# Tuning a nanobody against a DUF3368 protein

The target is a DUF3368 domain-containing protein from Thermoanaerobacteraceae: MRKVVANSTPLIILSNINKIKILEQLYGTIYVPFGVFEEVNFAGDFKNYDFIKIVNIKNKEAKQFFPVSLHKGEIEVMILAKEINADLCIIDDYLARKHAKNLGLTVTGTLGVLIKSTENCTMKS

The starting binder is a nanobody: QVQLQESGGGLVQAGGSLRLSCAVSGITVSTNYMYWYRQAPGKQRELVAIIDRDGDTAYADSAKGRFTISRDNTKNTVYLQMDNLKPEDTAVYYCNASDGSSDYWGQGTQVTVSS

Structure prediction before any mutation:
Amino acid sequence: MRKVVANSTPLIILSNINKIKILEQLYGTIYVPFGVFEEVNFAGDFKNYDFIKIVNIKNKEAKQFFPVSLHKGEIEVMILAKEINADLCIIDDYLARKHAKNLGLTVTGTLGVLIKSTENCTMKS
Amino acid sequence: QVQLQESGGGLVQAGGSLRLSCAVSGITVSTNYMYWYRQAPGKQRELVAIIDRDGDTAYADSAKGRFTISRDNTKNTVYLQMDNLKPEDTAVYYCNASDGSSDYWGQGTQVTVSS
Repeated sequence: MRKVVANSTPLIILSNINKIKILEQLYGTIYVPFGVFEEVNFAGDFKNYDFIKIVNIKNKEAKQFFPVSLHKGEIEVMILAKEINADLCIIDDYLARKHAKNLGLTVTGTLGVLIKSTENCTMKS
Repeated sequence: QVQLQESGGGLVQAGGSLRLSCAVSGITVSTNYMYWYRQAPGKQRELVAIIDRDGDTAYADSAKGRFTISRDNTKNTVYLQMDNLKPEDTAVYYCNASDGSSDYWGQGTQVTVSS
């Protein structure tokens, strides 16, 4: 099973355009750090999607090694991705993507998700 | 009719413990995501703990290591065990559930931690 970790911005954008279910169709379960879930909880009903699994990171001490310019949610995405050996991180912010790539993580953004959905699915709304 | 009823709040000295209960009717606690939130005076409501359908749990940083969410499926009840309480934990605690179309909230139970 693929292990995919998502940041808050992709979740918010996909929800706002009624395309959040594409994540389930493409990847199955989406792992979301608690810090990311806190952010998106104010933006919508993400707690109602069975394919979104909310988890705590274990290595909280690793946060101190990340640049102060990164948000808590972005830091938790990268820590969680390393902890679970994630196959993919869905991150939109340029600096966060650059840092994730420097950590050896595979990264896509919201546009990459949407493009992949059109390549793998003939049903589009 | 979905109803959530919190109980177990009260006044406790710092370092003490409380166990909150949330009795649920109209939905099943084992097939839904169940949540504890809290709201201190002058602050926004914040998420404290989650228990998902698989029984996996997650906690806010302020609660991790001190609070434990659990459930009893035969009583259709969710619990929050709060240990090593601090004055900063003083708040109204709310039980919350979602069934995919609606959010359901209890009335809340007051927890007051004296120094």

The target site has a hydrophobic patch (Phe34, Phe37, Ile54) bordered by charged and polar residues, including Lys47, Asn48, Asp50 and Lys53. Numbering is sequential along each chain, and residues belong to the binder unless labelled as the target's.

Every structure and change in binding here is computed, not measured. Each round mutates the best design so far, the parent, which is replaced only when a variant beats it.

## Round 1: I50W

Ile50, in CDR2, rests against target Phe34, Phe37 and Ile54. Does I50W leave predicted binding intact?

Result: No, it badly impairs it. No reliable pose emerges, suggesting that tryptophan is too bulky here.

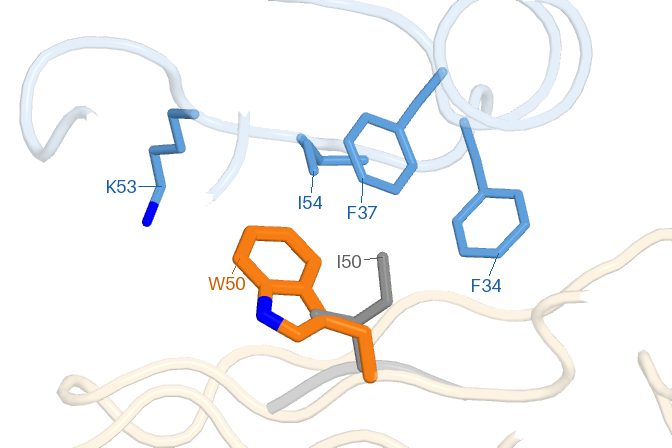
I50W beside target Phe34, Phe37, Lys53 and Ile54, with the old side chain gray, the new orange and the target blue. Here and below, any dashes link polar atoms that lie close in one sampled model; the text counts only contacts that most of the models share.

## Round 2: D52E+D54S+D99E

In CDR2, Asp52 and Asp54 form salt bridges with target Lys53; CDR3's Asp99 has no lasting contact. How does D52E+D54S+D99E change modelled affinity?

Result: It probably lowers it. Glu52 keeps its bridge, but Ser54 only grazes target Lys53, and Ser98 loses its hydrogen bond to target Asn48. Either loss could contribute.

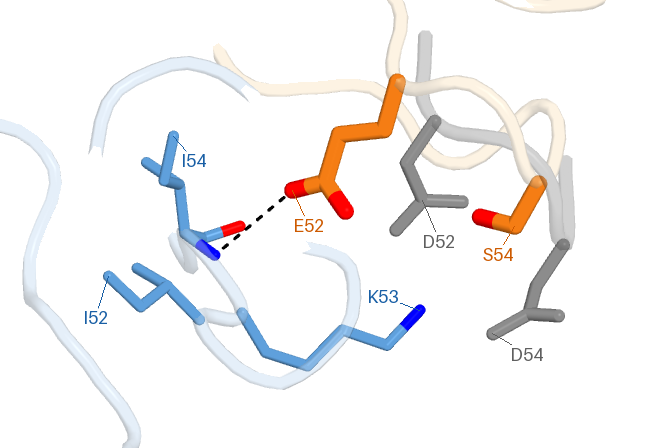
D52E+D54S near target Ile52, Lys53 and Ile54.

## Round 3: S101Y

Ser101, in CDR3, just brushes target Asn48. Does S101Y strengthen or weaken the modelled complex?

Result: It weakens it sharply. The variant finds no convincing pose, perhaps because the loop cannot accommodate a ring here.

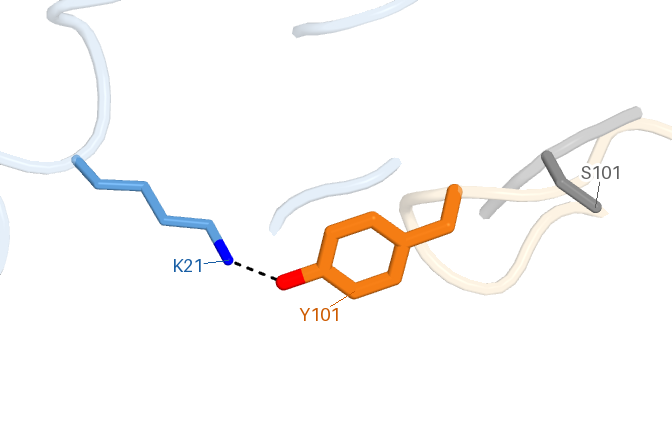
S101Y with target Lys21.

## Round 4: T28I+Y33T+S98Y

In CDR1, Thr28 has no steady partner and Tyr33 hydrogen-bonds to the backbone of target Ile52. CDR3's Ser98 hydrogen-bonds to target Asn48. Is T28I+Y33T+S98Y predicted to strengthen or weaken binding?

Result: Predicted to strengthen it, so this becomes the parent. Tyr98 lies against target Lys47 and Asn48, while Ile28 and Thr33 make no lasting contact. The added packing may outweigh lost polar contacts, including those from Asn96 and Asp103 to target Lys47.

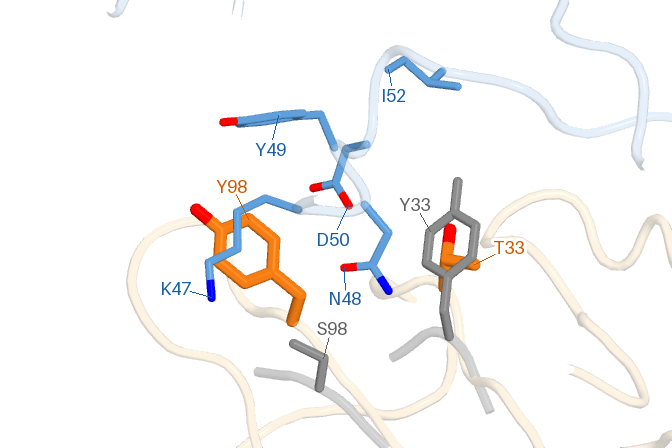
Y33T+S98Y with target Lys47, Asn48 and Ile52.

## Round 5: G100L

Gly100, in CDR3, has no stable contact. How is predicted binding affected by G100L?

Result: Very negatively. No dependable pose remains; the loop may need glycine's small size or backbone freedom.

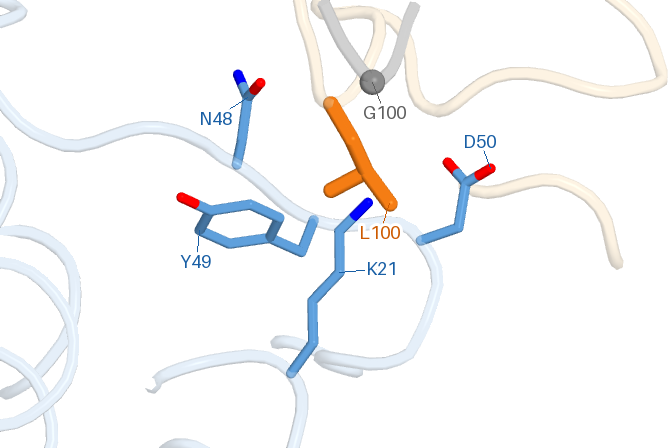
G100L overlaid on the parent's pose, near target Asn48, Tyr49 and Asp50.

## Round 6: I50E+G100P

Ile50 touches target Phe34 and Ile54, while Gly100 has no regular partner. Does I50E+G100P leave computed binding intact?

Result: No, it severely impairs it, leaving no trustworthy pose. A charge on the hydrophobic patch or a stiffened CDR3 could be responsible.

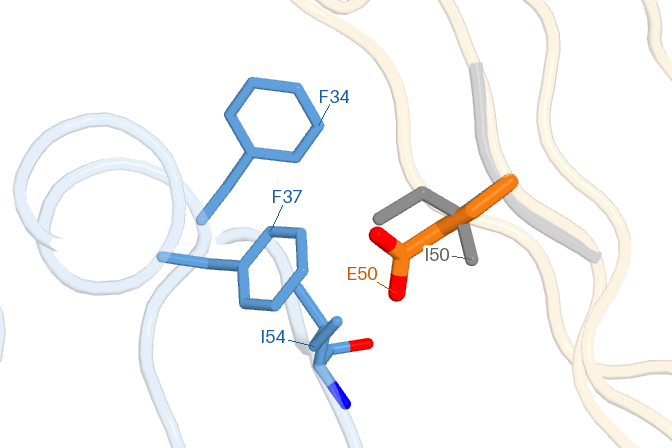
I50E overlaid on the parent's pose, with target Phe34, Phe37 and Ile54.

## Round 7: T31K+N32W+R53P

CDR1's Thr31 and Asn32 lack steady contacts, but CDR2's Arg53 pairs with target Asp50. How does T31K+N32W+R53P change predicted affinity?

Result: It probably lowers it a great deal. The pose is uncertain. Proline cannot keep the salt bridge and may distort CDR2, though the other mutations could share the blame.

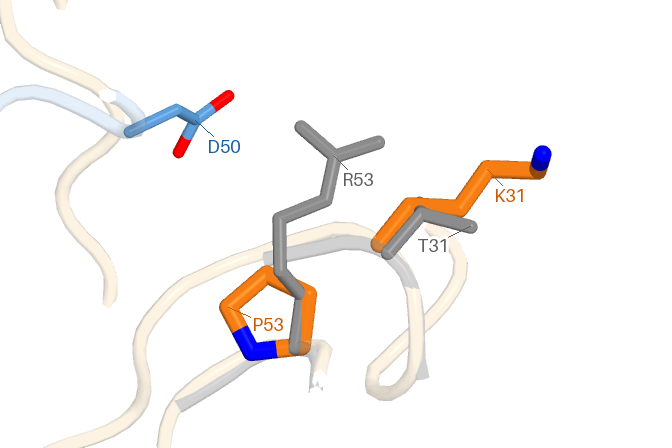
T31K+R53P overlaid on the parent's pose, with target Asp50.

## Round 8: D99F

Asp99 makes no consistent contact. Does D99F strengthen or weaken the predicted complex?

Result: It strengthens it and is carried forward. Phe99 has no steady partner either, but Tyr35 shifts from target Asn48 to target Lys47, which framework Tyr37 now engages too. The benefit seems indirect, perhaps through loop shape or removal of a charge.

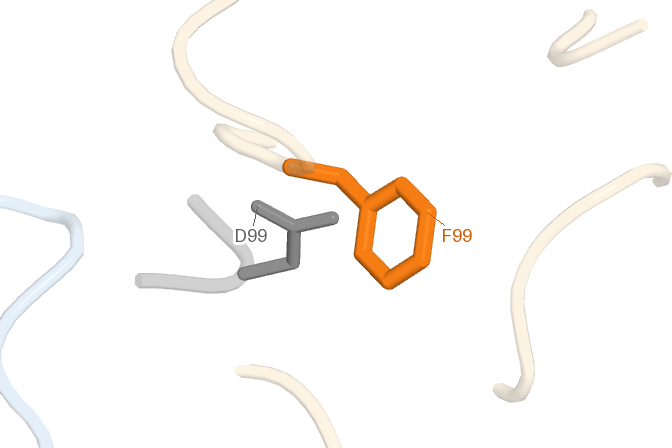
D99F, with no target residue close enough to draw.

## Round 9: Y35S+Y98R

CDR1's Tyr35 sits against target Phe37 and Lys47, and Tyr98 against target Lys47 and Asn48. Is Y35S+Y98R predicted to strengthen or weaken binding?

Result: Predicted to weaken it greatly. Arg98 reaches target Phe42, Gly44 and Lys47, but Ser35 falls out of contact and Tyr37 releases that lysine. Losing the ring at 35 is a plausible cause, as is crowding positive charges together.

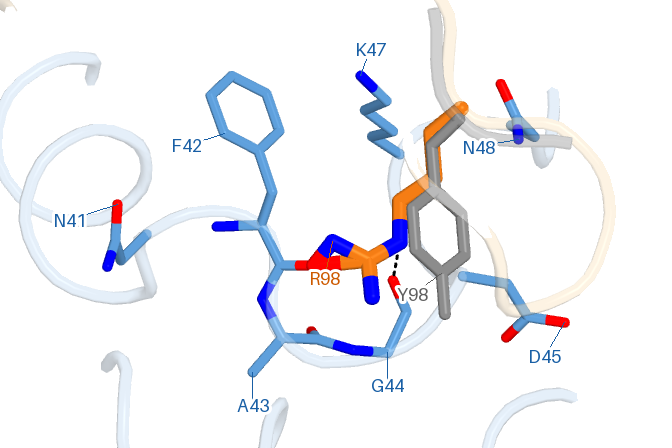
Y98R near target Phe42, Gly44, Lys47 and Asn48, with the parent overlaid on the new pose.

## Round 10: T33Y+D56L+Y98S

Thr33 is unengaged, CDR2's Asp56 bridges to target Lys53, and Tyr98 contacts target Lys47 and Asn48. How is modelled binding affected by T33Y+D56L+Y98S?

Result: Very negatively. Tyr33 and Ser98 recover their original hydrogen bonds, while Leu56 loses touch with the target. Those bonds apparently cannot repay the lost salt bridge and packing.

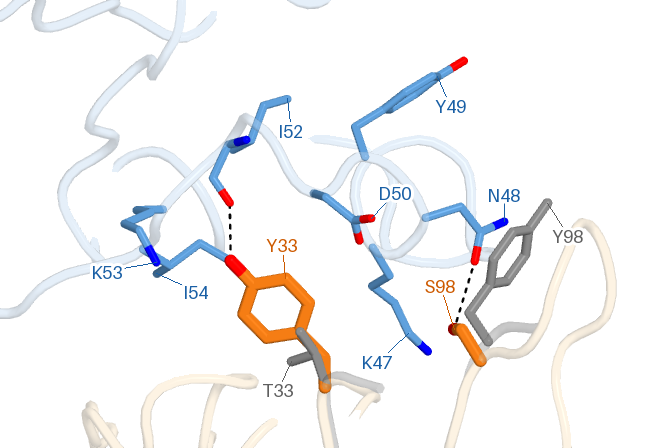
T33Y+Y98S with target Lys47, Asn48 and Ile52.

## Round 11: T31N+Y98M+S101G

Tyr98 leans on target Lys47 and Asn48; Thr31 and Ser101 have no steady contacts in this parent. Does T31N+Y98M+S101G leave predicted binding intact?

Result: Yes, and it improves it, giving a new parent. Met98 keeps the same partners, Gly101 grazes target Asn48, and Asn31 stays unengaged. The contacts do not explain the gain, though a more flexible CDR3 might.

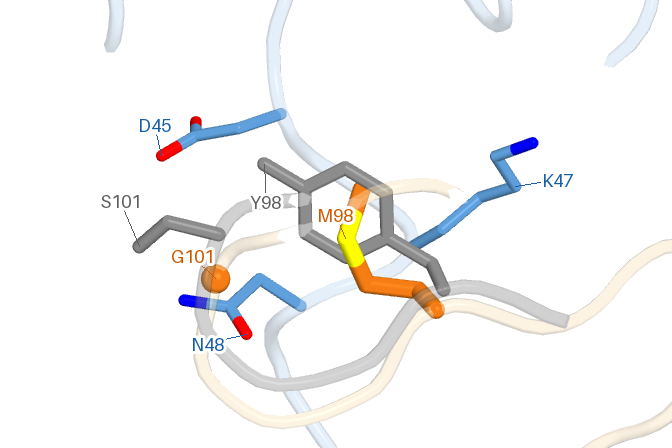
Y98M+S101G with target Asp45, Lys47 and Asn48.

## Round 12: Y35F+Y59H+G101R

Tyr35 contacts target Phe37 and Lys47, the backbone of CDR2's Tyr59 hydrogen-bonds to target Asn56, and Gly101 skims target Asn48. How does Y35F+Y59H+G101R change computed affinity?

Result: It probably lowers it steeply. Phe35 and His59 preserve the old contacts and Arg101 gains a salt bridge to target Asp45, though Lys64 loses a hydrogen bond to target Ile57. These changes hardly explain so large a drop.

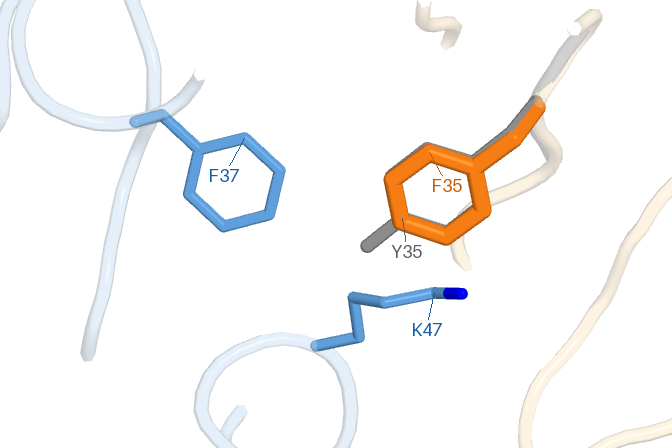
Y35F with target Phe37 and Lys47.

## Round 13: Y35A+G101T+D103E

Tyr35 meets target Phe37 and Lys47, Gly101 brushes target Asn48, and CDR3's Asp103 bridges to target Lys47. Does Y35A+G101T+D103E strengthen or weaken the modelled complex?

Result: It weakens it greatly, with no credible pose. Removing the ring or restricting the loop could each be costly.

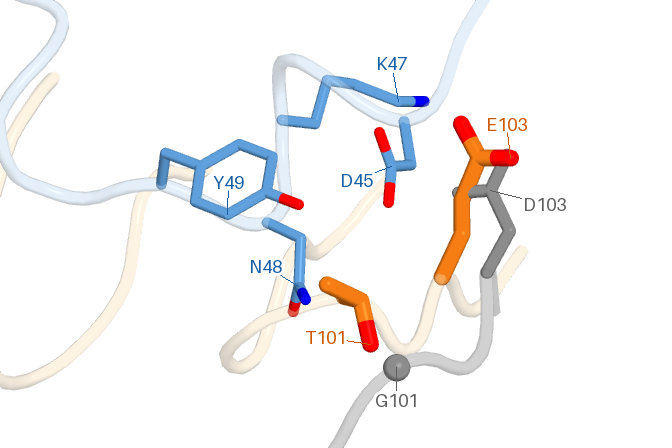
G101T+D103E overlaid on the parent's pose, near target Asp45, Lys47 and Asn48.

## Round 14: I50P+D52N+A58M

In CDR2, Ile50 and Ala58 cover the hydrophobic patch, and Asp52 pairs with target Lys53. Is I50P+D52N+A58M predicted to strengthen or weaken binding?

Result: Predicted to weaken it. The nanobody adopts a different pose, with the new residues against target Phe65, suggesting that CDR2 no longer fits its original site.

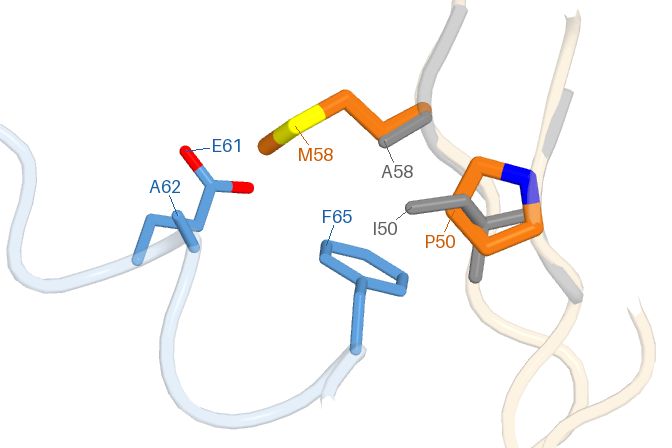
I50P+A58M near target Glu61, Ala62 and Phe65, with the parent overlaid on the new pose.

## Round 15: D52S

Asp52 shares target Lys53 with Asp54 and Asp56. How is predicted binding affected by D52S?

Result: Very negatively. Ser52 makes no lasting contact. With nothing else mutated, this points to a salt bridge that the neighbouring aspartates cannot replace.

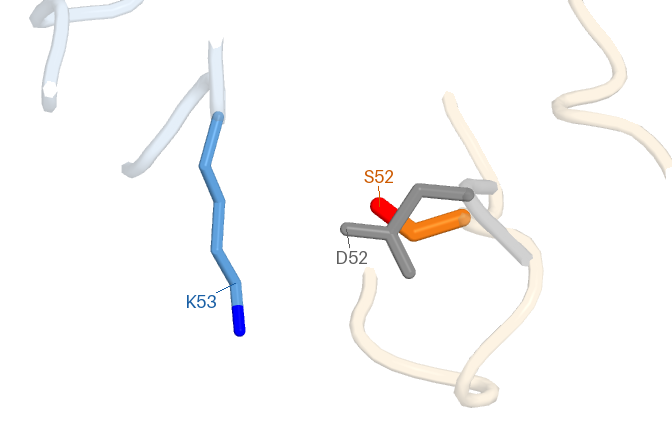
D52S with target Lys53.

## Round 16: D54N+M98G

Asp54 bridges to target Lys53, and Met98 lies along target Lys47 and Asn48. Does D54N+M98G leave modelled binding intact?

Result: Yes, and it improves it, so both mutations stay. Asn54 and Gly98 make only glancing contact, but the backbones of Phe99 and Gly100 now hydrogen-bond to target Asn48. Glycine may let the loop settle against the target.

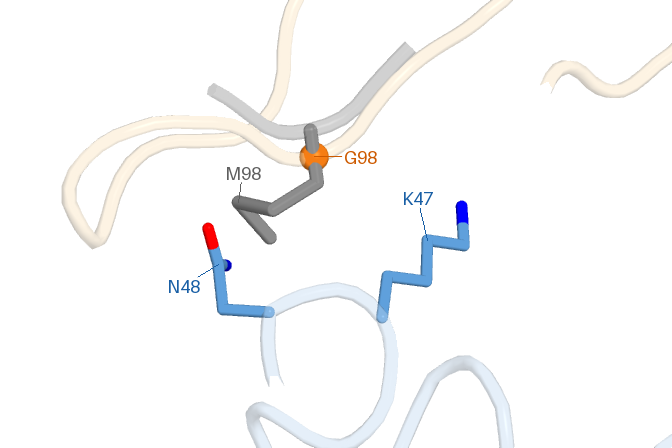
M98G with target Lys47 and Asn48.

## Round 17: G98S+F99R+G101D

Gly98 grazes target Lys47 and Asn48, and the backbones of Phe99 and Gly101 hydrogen-bond to that asparagine. How does G98S+F99R+G101D change predicted affinity?

Result: It probably lowers it substantially. Arg99 and Asp101 lack those backbone bonds, and Tyr35 and Tyr37 lose contacts with target Lys47. Replacing the glycines may reshape the loop.

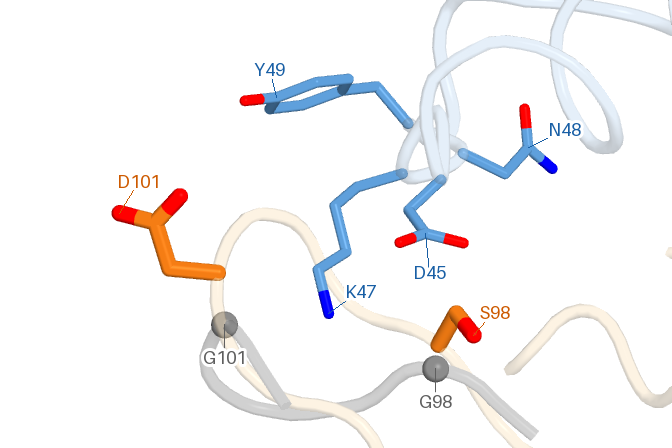
G98S+G101D with target Lys47, Asn48 and Tyr49.

## What this target wants

The best design comes from round 16: QVQLQESGGGLVQAGGSLRLSCAVSGIIVSNNTMYWYRQAPGKQRELVAIIDRNGDTAYADSAKGRFTISRDNTKNTVYLQMDNLKPEDTAVYYCNAGFGGSDYWGQGTQVTVSS

It carries T28I+T31N+Y33T+D54N+S98G+D99F+S101G and is predicted to bind far better than the start, with a confidently modelled interface.

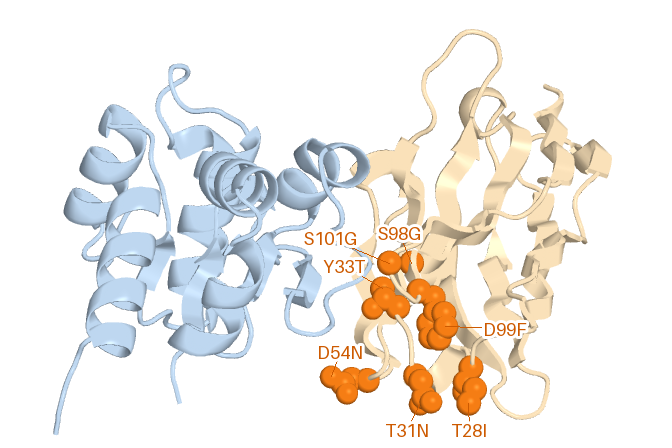
The final complex, with the target pale blue, the binder pale orange and mutated side chains as orange spheres.

The predictions favor a moderately sized hydrophobic residue at 50, where isoleucine joins Leu47, Ala58 and Ala60 around target Phe34. Beside them, Tyr35 and Tyr37 hold target Lys47. They also favor complementary charges: Asp52 facing target Lys53, probably supported by Asp56, and Arg53 facing target Asp50. The charge at 54 appears dispensable.

In CDR3, the predictions favor Phe99 amid glycines at 98, 100 and 101, with the backbone bonding to target Asn48. Tyrosine and methionine at 98 also appear in improved designs, and only D99F shows its benefit in isolation.

They argue most directly against tryptophan at 50, removing the acid at 52, and bulk at 100 or 101. Charge or proline at 50 and replacements for Tyr35 also look risky, though these appear only alongside other mutations.